# Exploring a nanobody's interface with an AsnC-like protein

The surface this nanobody covers has two main parts: a helix carrying tyrosines and aspartates, and a neighbouring strand with backbone groups available for hydrogen bonding. It belongs to an AsnC-like helix-turn-helix protein from Defluviimonas.

Target sequence: MRCVFVQFRCHPGQTYGVADAIYDREVVSELYSTSGEYDLMAKVYVPEDADVGHWLNEKLFDIPGISRTLTTMTFRAF

Starting nanobody: QVKLQQSGGGLVQPGGSLRLSCAASESLDNPIRAGWYRQAPGNQRELVATIRNDGKTDYADSVKGRFTISRDNAKNTVYLQMNNLEPGDTAVYYCNLRIFSGEGALRSYWGQGTQVTVSS

This is the structural model for those sequences.
């Protein structure tokens, strides 16, 4: 499993509905409400053999109410 | 840590009514939603009803028009009014809250379960 972080910008008034839908997909280990340009941050484990972009589109990005996403790939720790 | 205490279950005849309660152990500022689930022996746990922080409700088709979810934020309590109960409603009922914690993380809390039995 690869660990990636995904931030979600949501349409006004839809953040809690998006958060609830993300939780129901059962692919996120942690989900946070955040301030700034994005409303939510998720820690996501993606299968090692999957295309990350395609997998996220299938598992998460079809949720209505999302206006923008930012996916941050991780590297080995120092 | 939030604890959920359930009450209000029991044995009832078909056509009867019960009201389930689920009280949180501490004040909750902003749960994103609350819900009731049920699980009959040999079945998977299924969603029965939800209520969002904005008051919007949703129900499983099998309970629409018979069950009503509500909440009292001042009492940190969620209710399920169950009317016209049928034997098929026999299950253990669980309440669930989803809330962003003080650390910002979304947490899911479950009540202990309460038995509802509808016998002919």
């Amino acid at each position: 499993m690869r660990c990636v972080f995904v931030q979600f910008r949501c349409h006004p008034g839809q953040t809690y509905g998006v958060a609830d839908a993300i939780y129901d997909r059962e692919v996120v280990s942690e989900l946070y409400s955040t301030s700034g340009e994005y409303d939510l941050m998720a820690k996501v484990y993606v299968p090692e053999d999957a295309d990350v972009g395609h997998w996220l589109n299938e598992k998460l990005f079809d949720i209505p109410g999302i206006s923008r996403t930012l996916t941050t790939m991780t590297f080995r720790a120092f | 840590q939030v604890k959920l205490q359930q009450s209000g279950g029991g044995l009832v005849q078909p056509g009867g009514s019960l009201r389930l309660s689920c009280a949180a152990s501490e004040s909750l500022d902003n749960p994103i939603r609350a819900g009731w689930y049920r699980q009959a022996p040999g079945n998977q746990r299924e969603l029965v009803a939800t209520i969002r922080n904005d008051g919007k409700t949703d129900y499983a088709d099998s309970v629409k028009g018979r069950f009503t979810i509500s909440r009292d934020n001042a009492k940190n309590t969620v209710y399920l009014q169950m009317n016209n109960l049928e034997p098929g409603d026999t299950a253990v009922y669980y309440c669930n809250l989803r809330i962003f914690s003080g650390e910002g993380a979304l947490r899911s809390y479950w009540g202990q379960g309460t038995q509802v039995t509808v016998s002919s």

Every structure and outcome here comes from a prediction model, with nothing measured in a lab. Residues are numbered sequentially along each chain, without an antibody numbering scheme.

The nanobody's CDR1 and CDR2 loops meet the helix around target Y16 and D20, while CDR3 spans helix and strand. Every swap is in the nanobody, and each mutant is made from, and compared with, the running best.

## F to W at position 100

What does a larger aromatic ring do in CDR3? Predicted affinity decreases sharply. F100 sits between helix and strand, against target Y16, A19, Y32 and S33. The mutant has no reliable pose, but tryptophan may be too bulky for that space.

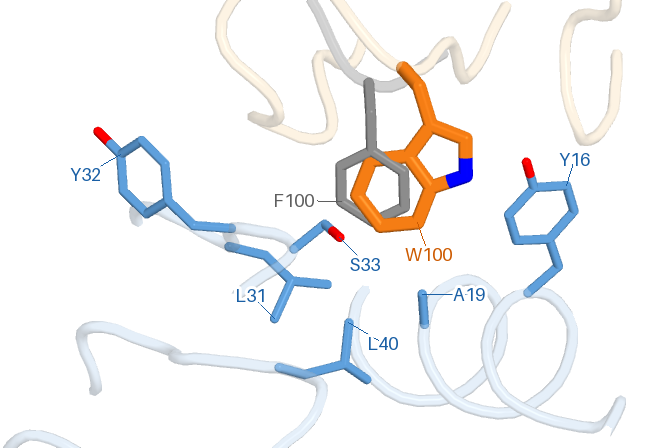
F to W at position 100 near target Y16, A19, Y32 and S33, with the old side chain gray, the new one orange and target residues blue. Each close-up shows one of several predicted models, with close polar atoms joined by dashes; only those that persist from model to model count as bonds in the text.

## N to Y at position 53

How does tyrosine fare in CDR2? Predicted affinity increases, and this mutant becomes the running best. Both side chains rest against target Y16, but a ring plausibly offers it more surface. Elsewhere, nanobody R98 loses its close packing against target D20.

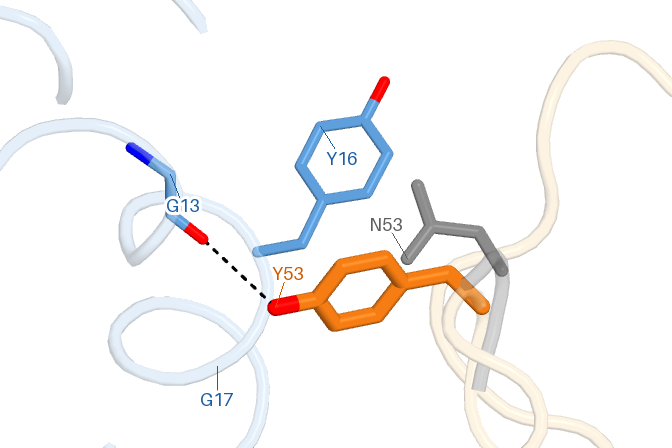
N to Y at position 53, beside target G13, Y16 and G17.

## L to S at position 106

What if this CDR3 leucine becomes small and polar? There is a large decrease in predicted affinity, with no dependable pose. L106 nestles against target Y23 and L31 and forms a backbone hydrogen bond with L31. Serine could make that bond too, so the missing hydrophobic bulk is the likelier cause.

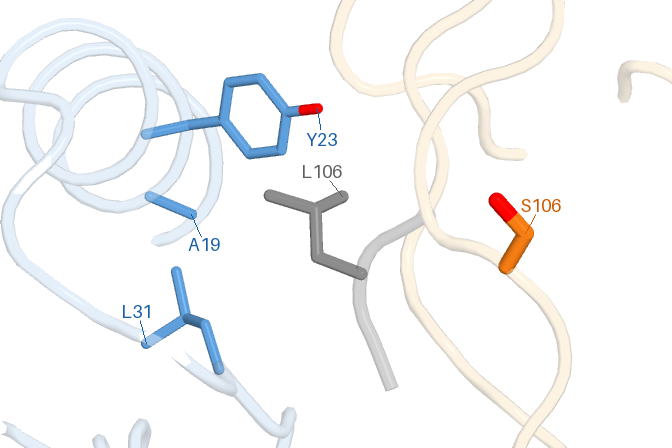
L to S at position 106, laid onto the earlier pose, with target A19, Y23 and L31.

## R to W at position 98

What happens when an aromatic replaces this CDR3 arginine? Predicted affinity decreases steeply. R98 forms salt bridges with target D20 and D24, hydrogen-bonds to D20's backbone and lies against Y23. The mutant cannot be placed confidently, presumably in part because neutral tryptophan cannot pair with those charges.

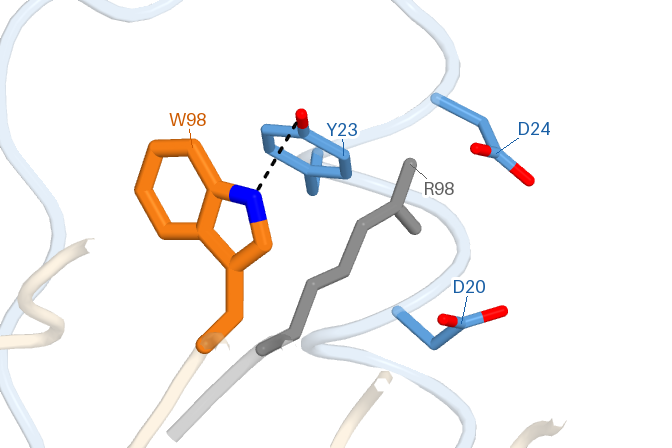
R to W at position 98, facing target D20, Y23 and D24.

## F to V at position 100

And a smaller hydrophobic residue at 100? Predicted affinity decreases greatly, leaving no trustworthy pose. Valine probably underfills the space between target Y16 and Y32. Together with the tryptophan result, this suggests a site closely fitted to phenylalanine.

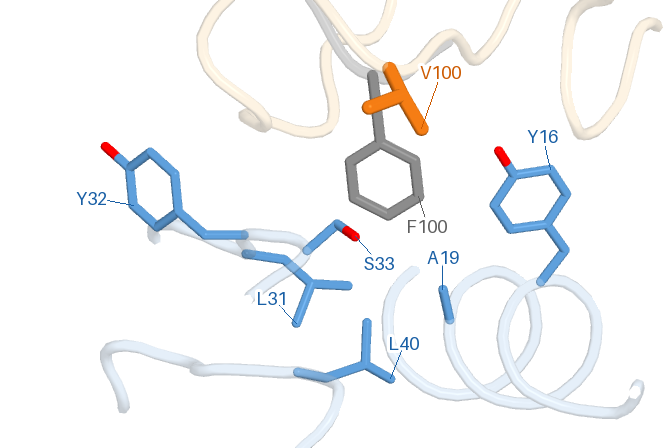
F to V at position 100, among target Y16, A19, L31, Y32, S33 and L40.

## R to K at position 98

How does lysine compare with arginine? The decrease in predicted affinity is large. K98 retains the contact with target Y23 and the salt bridge to D24, but loses both bonds to D20. Charge alone seems insufficient: arginine's broad guanidinium group can engage several partners at once.

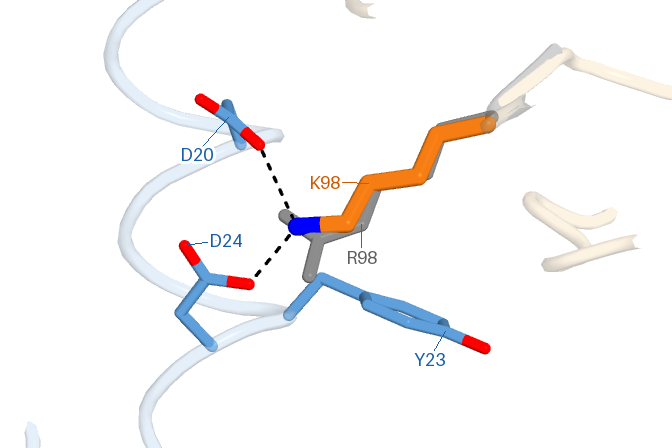
R to K at position 98, with target D20, Y23 and D24.

## A to R at position 105

What does a long, charged side chain do at this CDR3 position? Predicted affinity increases, giving a new running best. Alanine touches only target Y32. Arginine also lies along E30 and hydrogen-bonds to the backbone of S29, so the gain may come from covering more of the strand.

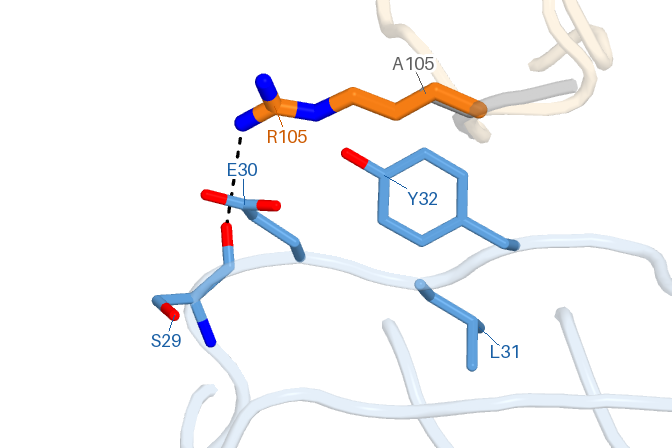
A to R at position 105, alongside target S29, E30, L31 and Y32.

## R to L at position 105

What about leucine in the same place? Predicted affinity is essentially unchanged, and R105 stays. Leucine gives up the bond to target S29 but still contacts E30 and Y32. That packing appears to matter more than the charge or the hydrogen bond.

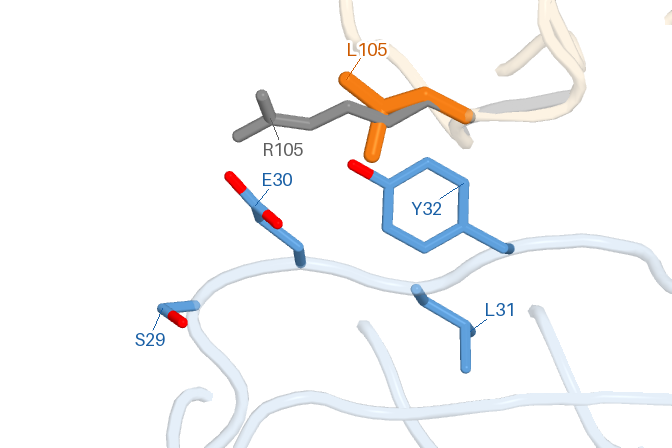
R to L at position 105, next to target S29, E30, L31 and Y32.

## R to I at position 33 and Y to F at position 53

What follows from removing a CDR1 charge and a CDR2 hydroxyl together? Predicted affinity decreases sharply, and no reliable pose emerges. In the running best, R33 forms salt bridges with target D20 and D24, while Y53 touches Y16 and G17 and hydrogen-bonds to G17's backbone. The new side chains cannot make those polar bonds, but neither swap can be blamed alone.

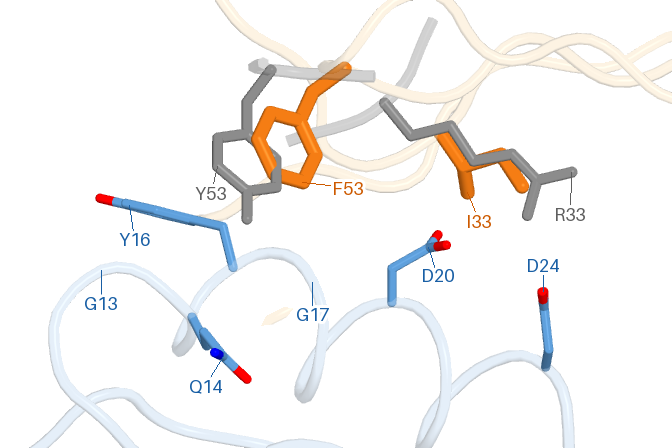
R to I at position 33 and Y to F at position 53, near target Y16, G17, D20 and D24.

## P to L at position 31 and I to V at position 32

How do two neighbouring CDR1 swaps play out? Predicted affinity increases, and both join the running best. L31 of the nanobody grazes target Y16, where proline made no lasting contact. V32 keeps isoleucine's contacts with target Y16 and D20 but loses A19, and nanobody N30 gains a hydrogen bond to Y16. The loop may settle differently, though the swaps' contributions cannot be separated.

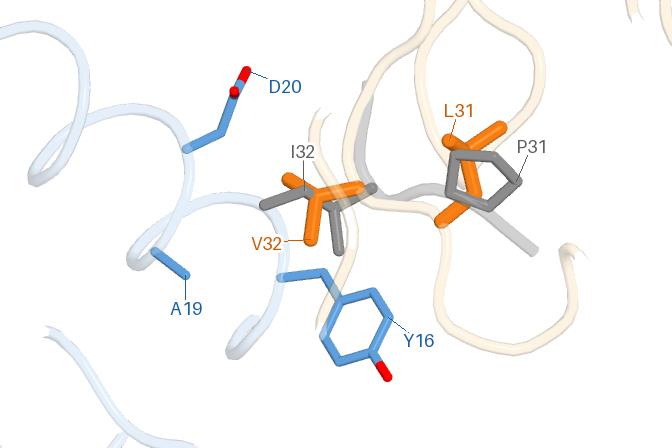
P to L at position 31 and I to V at position 32, by target Y16, A19 and D20.

## R to G at position 107

What if this CDR3 side chain is removed? Predicted affinity holds about level, and R107 remains. Either residue only brushes target Y23, so this arginine seems to contribute little.

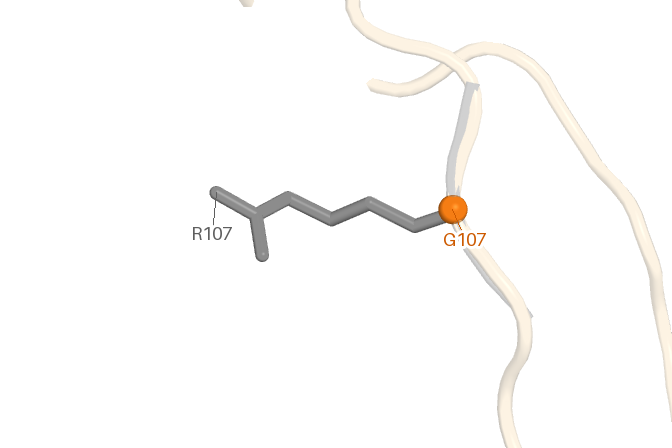
R to G at position 107, with no target residue close enough to draw.

## R to N at position 105

How does a shorter polar residue fare at 105? Predicted affinity decreases. Asparagine keeps target Y32 but loses E30 and S29, and nanobody G104 loses its backbone bond to target S33. New hydrogen bonds, from nanobody Y53 to target G13 and nanobody S108 to target Y23, apparently do not compensate. Like alanine, asparagine misses the E30 contact that arginine and leucine share.

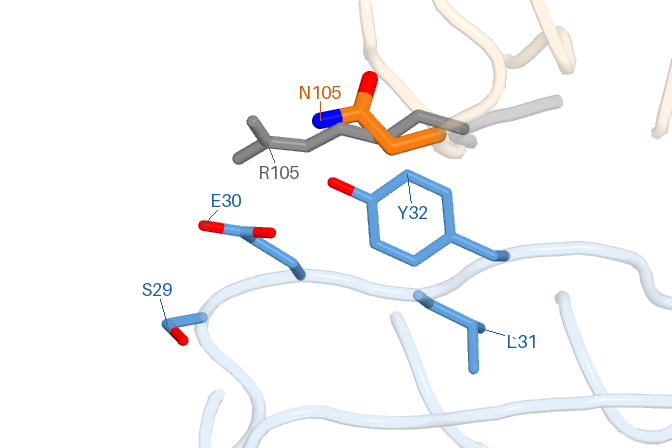
R to N at position 105, beside target S29, E30, L31 and Y32.

## N to G at position 30

What does glycine do here in CDR1? Predicted affinity barely moves, so N30 is kept. The hydrogen bond to target Y16 gives way to a glancing contact, and nanobody Y53 loses its bond to target G17. Neither bond looks essential.

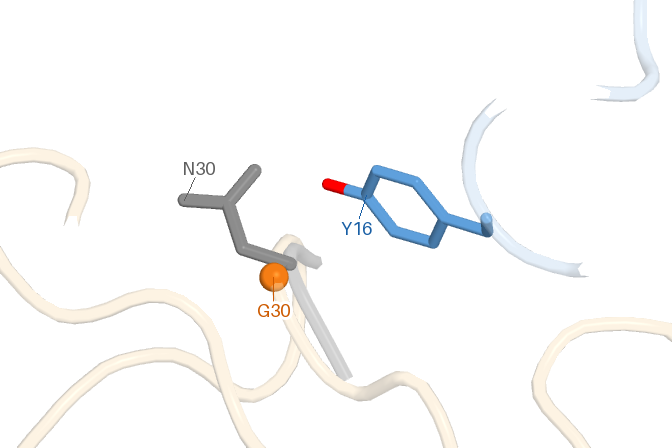
N to G at position 30, near target Y16.

## K to E at position 56

And a charge reversal in CDR2? Predicted affinity stays much the same, as does the running best. Neither residue makes sustained contact with the target, which probably explains the indifference.

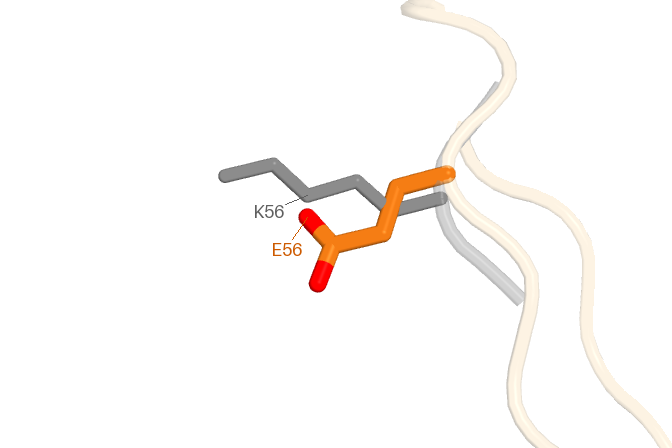
K to E at position 56, with no target residue near enough to show.

## R to G at position 33 and G to A at position 104

What happens when CDR1 gains a glycine and CDR3 loses one? Predicted affinity decreases greatly. G33 loses all of arginine's contacts with target D20 and D24, while A104 preserves the backbone bond to target S33. Nanobody Y53 shifts its hydrogen bond from target G17 to G13. The lost salt bridges are the likely cause, although alanine's added methyl group could contribute.

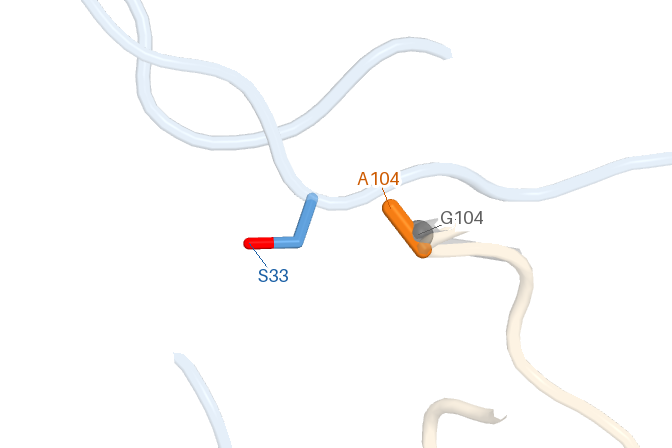
G to A at position 104, beside target S33.

## Y to M at position 53

How does a flexible, sulfur-containing side chain compare with the ring? Predicted affinity decreases. Methionine still meets target Y16 but loses both the packing and the hydrogen bond at G17. Since the glycine mutant at 30 tolerates losing that bond, the ring's broad surface may matter more.

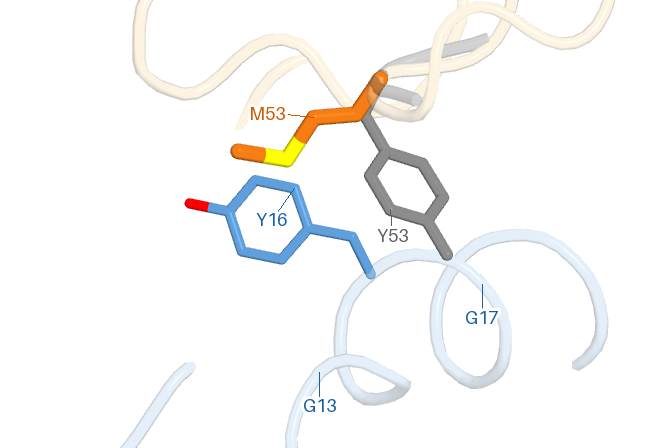
Y to M at position 53, with target G13, Y16 and G17.

## The resulting design

The overall best carries four swaps: P to L at position 31, I to V at position 32, N to Y at position 53 and A to R at position 105. Its interface is confidently modelled, and its predicted affinity is far above the starting design's.

Final nanobody: QVKLQQSGGGLVQPGGSLRLSCAASESLDNLVRAGWYRQAPGNQRELVATIRYDGKTDYADSVKGRFTISRDNAKNTVYLQMNNLEPGDTAVYYCNLRIFSGEGRLRSYWGQGTQVTVSS

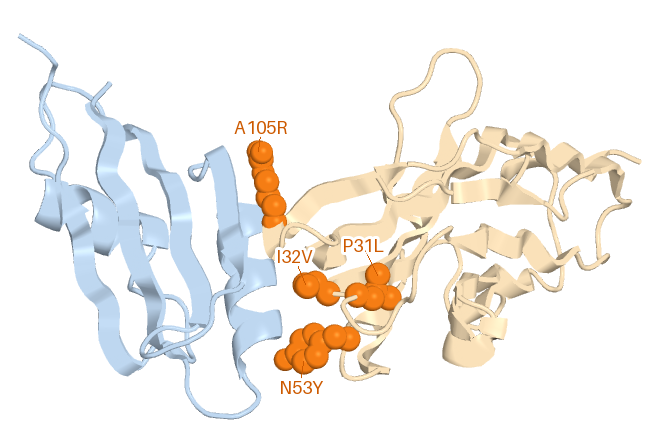
The whole complex, with the target pale blue, the nanobody pale orange and the changed side chains as orange spheres.

## What this target wants

On the helix, the predictions favor arginine at nanobody position 98 to engage target D20 and D24. They probably favor it at 33 too, though that residue is never changed alone. Near target Y16, they prefer tyrosine at 53 and the leucine–valine pair at 31 and 32.

Between helix and strand, they favor phenylalanine at 100 and a hydrophobic leucine at 106. Position 105 does best with arginine or leucine, which reach target E30 as well as Y32. The backbone at 104 and 106 pairs with the target's strand, while positions 30, 56 and 107 tolerate the swaps tried.

The predictions argue against resizing F100, making 106 small and polar, putting alanine or asparagine at 105, trading away the ring at 53, or replacing R98, even with lysine.